The target is a putative nisin-resistance protein from Lactobacillales.

Target sequence: MHKKIYKSVIVDLRGNTGGDMAPMILGLSAILPDGKLFSYVDRNNDLEPVTLKSGELNSNISTIKISDNKKIKKVPIAILIDSNTGSSGELTALCFKGIPNVKFFGSDSTGYTSANQTVYLYDGSTLQITSAFVKDRTNKIYKNVPINPDVQTNNSKSSAIEWIKSQLK

Starting nanobody, numbered sequentially: QVQLAESGGGLVQPGGSLRLSCSASGGVTFKRYAGWYRQAPGKQRELVASIYNDGTVITNYADSVKGRFTISRDNVEKRVYLEMNNLKPEDTAVYYCNAIGIVFNYWGQGTQVTVSS

Here is the predicted structure of the unmutated complex.
């Protein structure tokens, strides 16, 4: 991990249509608080949390550990999203909901805020698991709905920079 | 952060019995799926027994353990069990508990079973 004094952070998730969730989230571990990031929720309101602790996600998600997991000091964090922010890009964005020094800029994300699971058993059979939805830190549940930014703008990076300047004065 | 813990392993003579237990914590349950797997030295991990729902409750056993082993679960206490009877030296292995959550797959750390004279 690079040791640097940060005055602010911009997390640009515009055009991030997804991919592998664990590297995305772990790459941001220095600016995410330890603890529950979000939960999957099923139709019975059972919860399955995704947690960050000491540079690791739940061991069932990833075996990757960030060895130098020093948190940076609390600074303004701007999250940029657009209509192409989807799937695990949306999950990465949702990890920042409810953090006081964070603000979202841009346009509504894609709305792929659910998970489906098919499990291949060792005997060659499959177990189909129904869709799960996502519950953020504020207890808001996303049932295939987009993330709405705090600031709707076509100029998300410029708006984020202006907000950051206002916070650093 | 470990969500599954096995217990009940040990050393037993051929023909003996053991009962393995696995407890779940941190929001993990066995109500969707629970499995017992084993790995002997120099071998790949293999399914021993599973219990899950597909319209009804389904149990599945490796041919080598049918009639000797029984899987069961207690969804209230969040435990799964493997009752092992008429144990043989070839049952010697580390036994692992497995659960499937809403999205994620969970494994325990394993408990050693040794069947020897």
């Amino acid at each position: 991990m690079h040791k640097k004094i940060y005055k602010s952070v911009i997390v640009d998730l515009r055009g991030n249509t997804g991919g592998d969730m664990a590297p995305m989230i772990l790459g941001l571990s220095a600016i995410l608080p330890d603890g529950k990031l979000f939960s999957y929720v099923d139709r019975n309101n059972d919860l399955e949390p995704v947690t960050l602790k000491s540079g690791e996600l739940n061991s069932n998600i990833s075996t990757i550990k960030i060895s130098d997991n020093k948190k940076i000091k609390k600074v303004p964090i701007a999250i940029l999203i657009d209509s192409n922010t989807g799937s695990s890009g949306e999950l990465t964005a949702l990890c920042f909901k409810g953090i006081p020094n964070v603000k979202f800029f841009g346009s509504d994300s894609t709305g792929y805020t659910s998970a489906n699971q098919t499990v291949y058993l060792y005997d060659g059979s499959t177990l189909q698991i129904t869709s799960a939805f996502v519950k953020d830190r504020t207890n808001k549940i996303y049932k295939n709905v987009p993330i709405n930014p705090d600031v709707q703008t076509n100029n998300s990076k410029s708006s984020a920079i202006e907000w950051i300047k206002s916070q650093l004065k | 952060q470990v969500q599954l813990a096995e217990s009940g392993g040990g050393l037993v003579q051929p023909g003996g019995s053991l009962r393995l237990s696995c407890s779940a914590s941190g929001g993990v349950t066995f109500k969707r799926y629970a499995g017992w797997y084993r790995q002997a030295p120099g071998k790949q991990r293999e399914l021993v027994a599973s219990i899950y729902n597909d319209g009804t409750v389904i149990t599945n056993y490796a041919d080598s353990v049918k009639g000797r082993f029984t899987i069961s679960r207690d969804n209230v206490e969040k435990r799964v069990y493997l009752e092992m009877n008429n144990l043989k030296p070839e049952d010697t292995a580390v036994y692992y508990c497995n659960a499937i959550g809403i999205v994620f797959n969970y494994w325990g750390q394993g408990t050693q079973v040794t069947v020897s004279s």

All structures and binding outcomes here are computed predictions, not measurements.

## Positions 33 and 105

Problem: The binder's Tyr33 (CDR1) grazes target Leu121, and Asn105 (CDR3) grazes target Asn60. What do methionine in place of Tyr33 and serine in place of Asn105 do?

Solution: Predicted affinity is about unchanged, so the starting design remains the template. Met33 meets target Tyr120, but binder Arg32 loses its salt bridge to target Asp46, perhaps offsetting that gain.

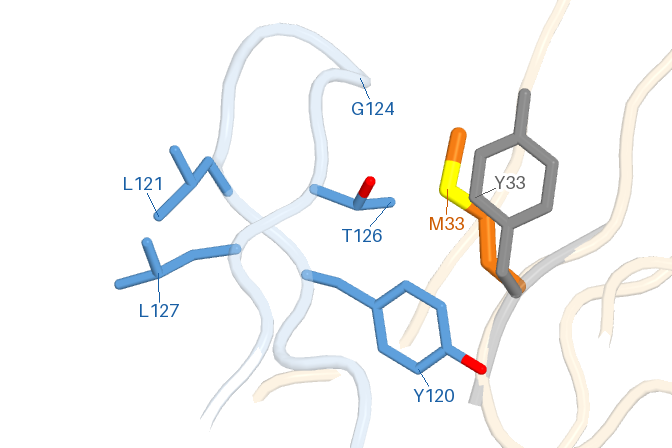
Methionine in place of Tyr33 near Tyr120 and Leu121, with the old side chain gray, the new orange and target residues blue. Here and below, any dashes link polar atoms that lie close in one sampled model; the text goes by what most predictions agree on, which may be fewer bonds.

## Positions 33 and 102

Problem: Ile102 (CDR3) nestles against target Tyr40, Val41, Asp42 and residues 46–48. How does lysine in place of Ile102 fare, with phenylalanine in place of Tyr33?

Solution: The variant is predicted to bind far more weakly, with no reliable placement. Despite the acids nearby, this site may need a compact hydrophobic side chain.

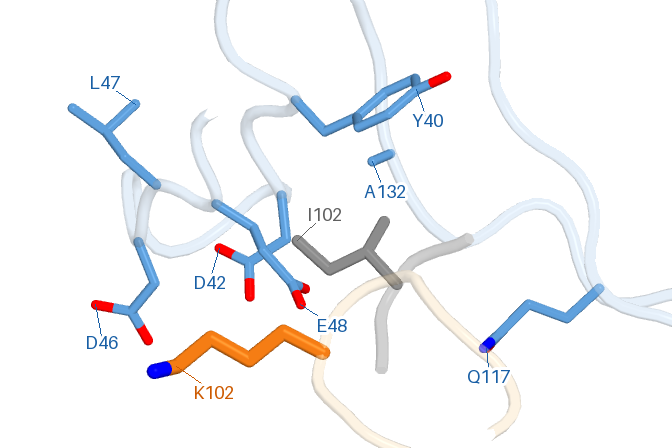
Lysine in place of Ile102, near target Asp42, Asp46 and Glu48.

## Positions 101 and 104

Problem: In CDR3, Gly101 hardly reaches the target, while Phe104 contacts its Tyr40, Glu48, Val50, Asn60 and Ile61. What about arginine in place of Gly101 and tyrosine in place of Phe104?

Solution: Predicted affinity is higher, and this becomes the template. The binder shifts, Arg101 hydrogen-bonds to the target's Leu47 backbone and rests against Glu48, and Tyr104 hydrogen-bonds to Tyr40. Either new bond could contribute.

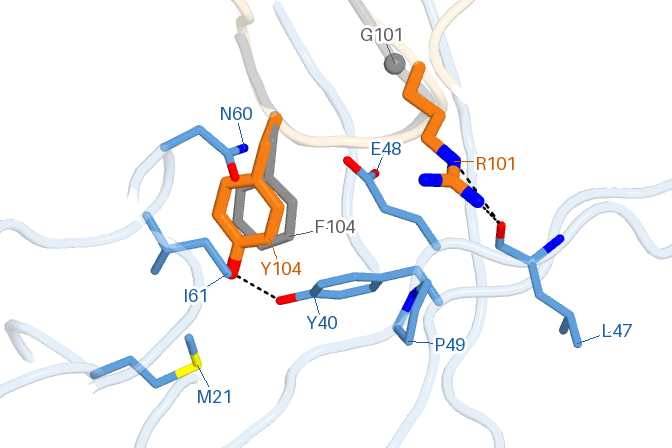
Arginine in place of Gly101 and tyrosine in place of Phe104, near target Tyr40, Leu47 and Glu48.

## Positions 32, 102 and 106

Problem: Arg32 (CDR1) pairs with target Asp42 and Asp46, while Ile102's backbone and Tyr106 (CDR3) hydrogen-bond to target Glu48. What follows from prolines in place of Arg32 and Ile102, plus phenylalanine in place of Tyr106?

Solution: The predicted effect is strongly negative, and no dependable complex emerges. The mutations remove a charge, a backbone NH and a hydroxyl, any of which could matter.

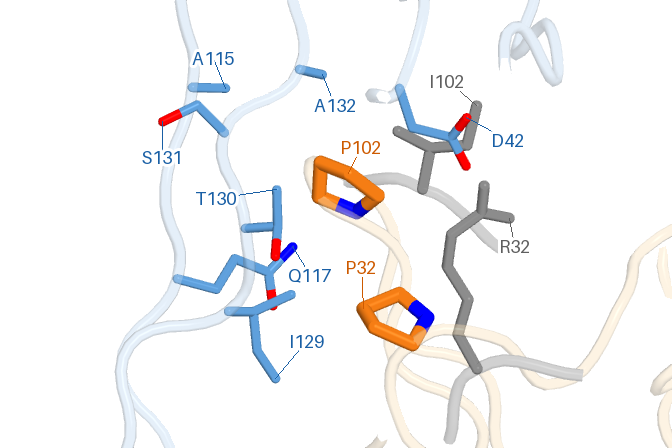
Prolines in place of Arg32 and Ile102, near target Asp42 and Thr130.

## Positions 103 and 104

Problem: Val103 (CDR3) touches target Tyr40 and Ala115, and Tyr104 also leans on Tyr40. What happens with glutamate in place of Val103 and methionine in place of Tyr104?

Solution: Predicted affinity is much lower, and the binding position is uncertain. Adding an acid near target Glu48 and losing an aromatic ring are both plausible causes.

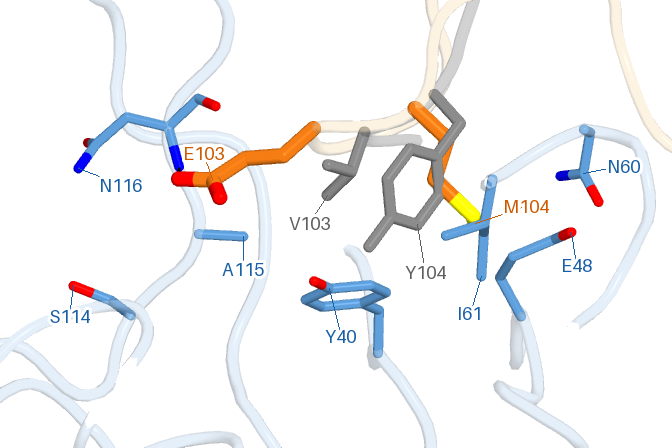
Glutamate in place of Val103 and methionine in place of Tyr104, near target Tyr40 and Glu48.

## Positions 52 and 54

Problem: In CDR2, Tyr52 contacts target Leu127 and Ile129, while Asp54 has no stable partner. How do methionine in place of Tyr52 and threonine in place of Asp54 fare?

Solution: This variant is predicted to bind more tightly and becomes the template. Both new residues touch Leu127, and Met52 also reaches target Leu121. Threonine probably suits this greasy patch better than charged aspartate.

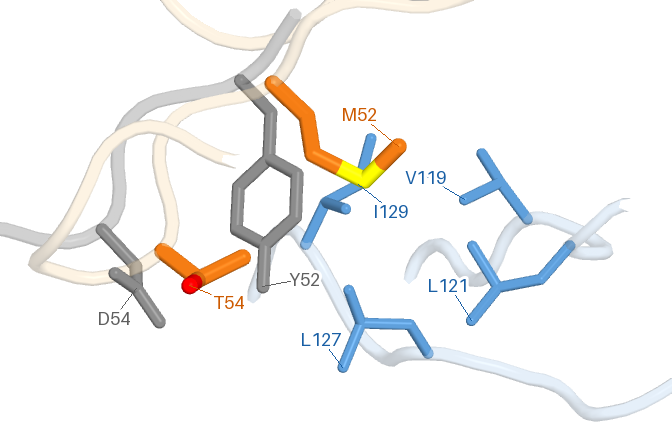
Methionine in place of Tyr52 and threonine in place of Asp54, near target Leu121 and Leu127.

## Positions 54, 101 and 103

Problem: Thr54, Arg101 and Val103 contact target Leu127, Glu48 and Tyr40, respectively. What about aspartate in place of Thr54, glycine in place of Arg101 and alanine in place of Val103?

Solution: Predicted affinity falls sharply. The binder shifts, Asp54 finds no lasting partner, Gly101 lacks arginine's hydrogen bond, and Ala103 loses a backbone bond to target Gln117. These losses may add up.

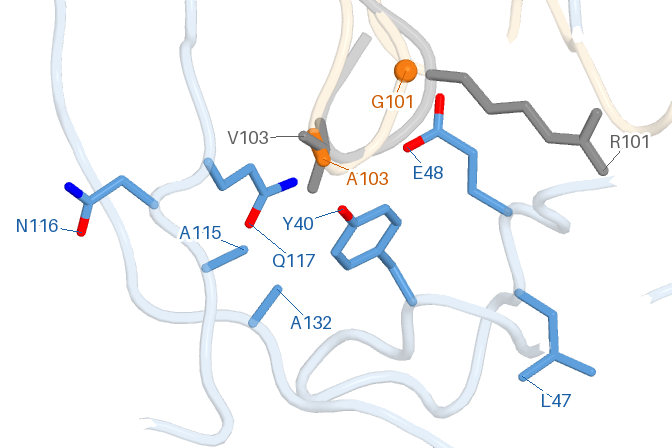
Glycine in place of Arg101 and alanine in place of Val103, near target Tyr40, Glu48 and Gln117.

## Positions 32, 52 and 58

Problem: Arg32 bridges target Asp42 and Asp46, Met52 touches both target leucines 121 and 127, and Ile58 (CDR2) brushes Leu127. What do lysine in place of Arg32, tyrosine in place of Met52 and lysine in place of Ile58 do?

Solution: The predicted effect is positive, and all three enter the template. Lys32 keeps both salt bridges and adds contact with target Thr130, a possible source of the gain. Tyr52 holds both leucines, while Lys58 makes no persistent contact.

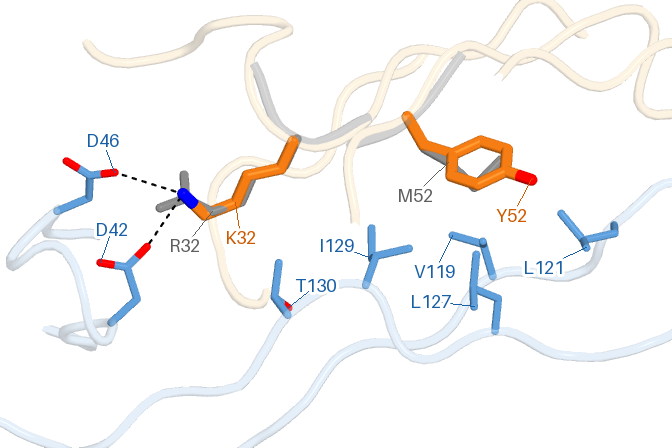
Lysine in place of Arg32 and tyrosine in place of Met52, near target Asp42, Asp46 and Leu127.

## Positions 101 and 104

Problem: Arg101 bonds to the target's Leu47 backbone, and Tyr104 to its Tyr40. What follows from tyrosine in place of Arg101 and lysine in place of Tyr104?

Solution: The variant is predicted to bind much more weakly. Both bonds vanish, as does Ile102's backbone bond to target Glu48. Lys104 instead bonds to target Asn58, apparently poor compensation.

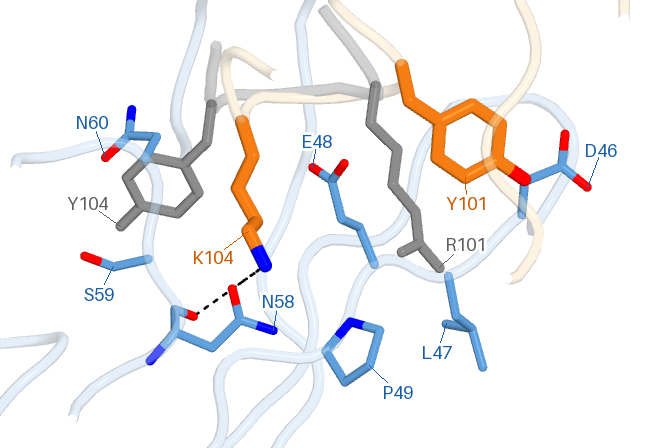
Tyrosine in place of Arg101 and lysine in place of Tyr104, near target Glu48 and Asn58.

## Positions 33 and 102

Problem: Tyr33 now rests on target Val119 and Ile129, and Ile102 against Asp42 and residues 46–48. How do tryptophan in place of Tyr33 and tyrosine in place of Ile102 fare?

Solution: Predicted affinity is far lower, without a trustworthy docking. Either larger side chain may crowd its site.

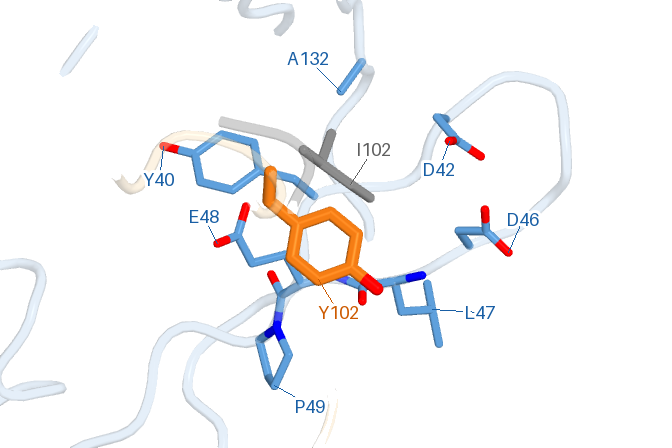
Tyrosine in place of Ile102, overlaid on the template's pose near target Asp42 and Asp46.

## Positions 32 and 103

Problem: Lys32 contacts target Asp42, Asp46 and Thr130, and Val103 contacts Tyr40 and Ala115. What about arginine in place of Lys32 and alanine in place of Val103?

Solution: The predicted effect is strongly negative. Arg32 keeps only Asp42, and Ala103 no longer reaches Ala115. Since earlier templates tolerate arginine, the shortened side chain at 103 is the likelier cause.

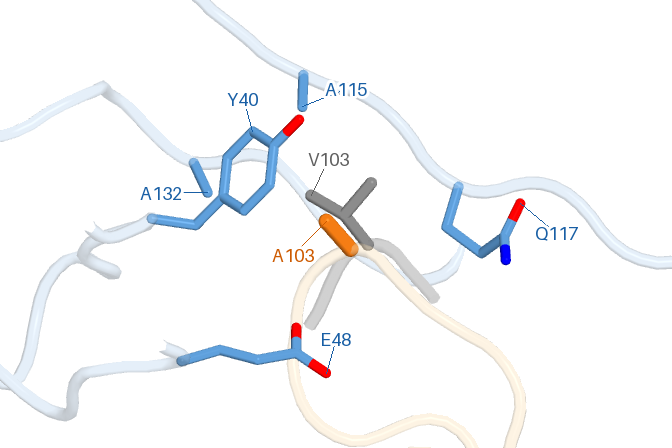
Alanine in place of Val103, near target Tyr40 and Ala115.

## Positions 33 and 100

Problem: Tyr33 covers target Val119 and Ile129, and Ile100 (CDR3) touches target Gln117. What do glutamine in place of Tyr33 and tyrosine in place of Ile100 do?

Solution: Much weaker binding is predicted. Tyr100 gains target Tyr120, but Gln33 loses Ile129, Lys32 loses Asp46 and Thr130, and Thr54 loses Leu127. The disturbance seems to spread across the loops.

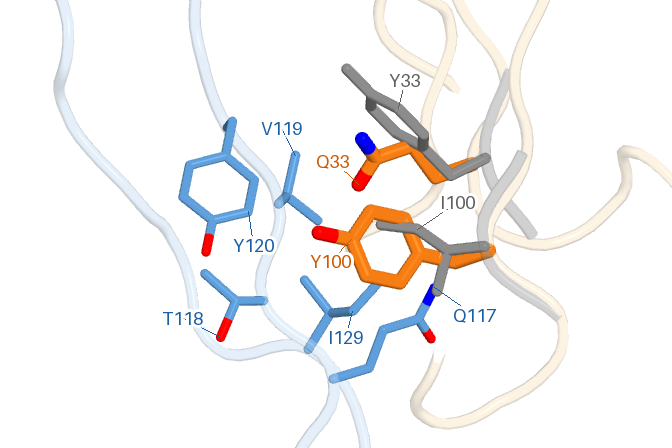
Glutamine in place of Tyr33 and tyrosine in place of Ile100, near target Val119 and Tyr120.

## Positions 102 and 104

Problem: Ile102 and Tyr104 both make backbone hydrogen bonds to target Glu48. What happens with proline in place of Ile102 and arginine in place of Tyr104?

Solution: Predicted affinity drops steeply, with no credible binding arrangement. Proline cannot donate a backbone hydrogen bond, and arginine may poorly replace the ring against target Tyr40 and Ile61.

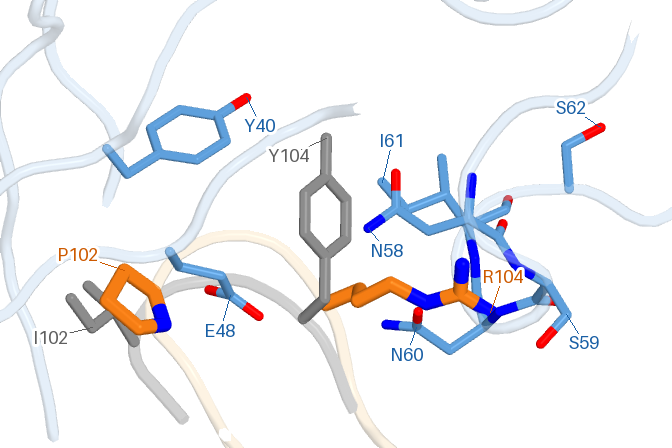
Proline in place of Ile102 and arginine in place of Tyr104, overlaid on the template's pose near target Tyr40 and Glu48.

## Positions 101, 103 and 106

Problem: Arg101, Val103 and Tyr106 all engage target Glu48. What about alanine in place of Arg101, tryptophan in place of Val103 and phenylalanine in place of Tyr106?

Solution: This variant is predicted to bind far more weakly. All three lose Glu48, and Ile102 leaves target Asp42 and Asp46. Trp103 reaches target Ile61, but its bulk may displace the loop.

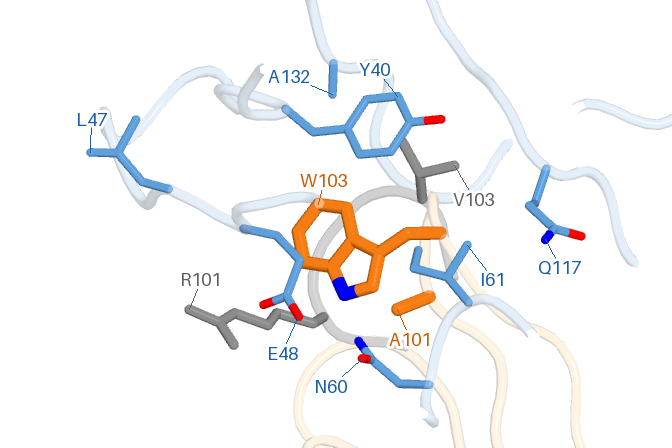
Alanine in place of Arg101 and tryptophan in place of Val103, near target Tyr40, Glu48 and Ile61.

## Positions 52 and 101

Problem: Tyr52 lies on target Leu121 and Leu127, and Arg101 bonds to the target's Leu47 backbone. How do phenylalanine in place of Tyr52 and tyrosine in place of Arg101 fare?

Solution: Predicted affinity is lower. Phe52 keeps both leucines, but Tyr101 lacks the hydrogen bond, and binder Lys31 and Lys32 lose their bridges to target Asp46. That points toward position 101.

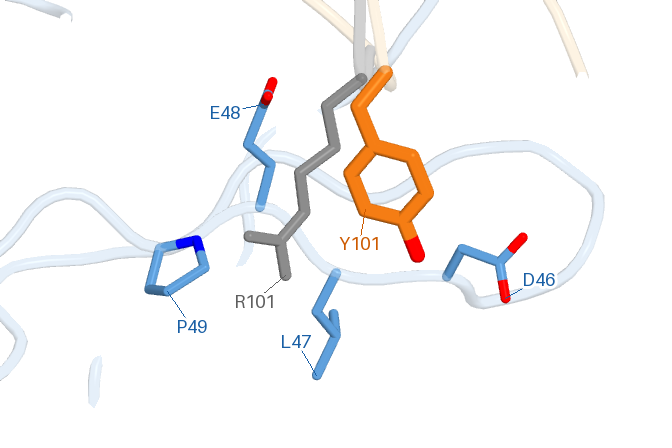
Tyrosine in place of Arg101, near target Asp46, Leu47 and Glu48.

## What the target wants

The best design is the template with Lys32, Thr54, Lys58, Arg101 and Tyr104. It is predicted to bind far more tightly than the start, with moderate confidence in its interface.

Final sequence: QVQLAESGGGLVQPGGSLRLSCSASGGVTFKKYAGWYRQAPGKQRELVASIYNTGTVKTNYADSVKGRFTISRDNVEKRVYLEMNNLKPEDTAVYYCNAIRIVYNYWGQGTQVTVSS

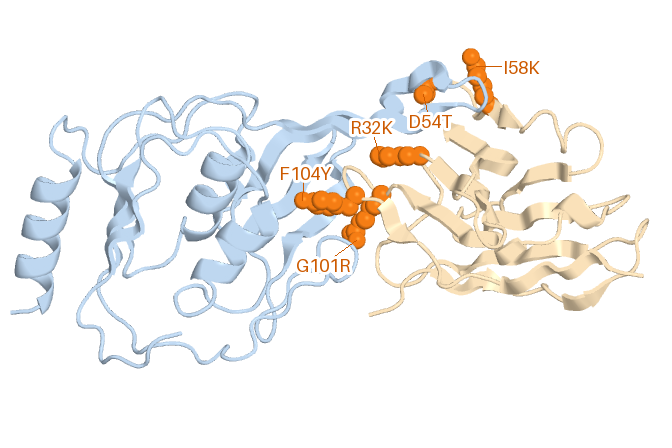
The final complex, with the target pale blue, the binder pale orange and side chains differing from the start as orange spheres.

The predictions favor a CDR3 whose backbone at 102–104 hydrogen-bonds to target Glu48. It carries arginine at 101, compact branched hydrophobic residues at 102 and 103, and tyrosines at 104 and 106 that bond to target Tyr40 and Glu48, respectively.

They also favor lysines at binder positions 31 and 32 facing the target's acidic Asp42 and Asp46 patch. Uncharged side chains such as Tyr33, Tyr52 and Thr54 suit its hydrophobic Val119, Leu121, Leu127 and Ile129.

Mutations always come in groups here, so individual preferences remain inferences. The predictions argue against proline, lysine or tyrosine at 102, shrinking, enlarging or charging 103, losing the ring at 104, and giving up Arg101.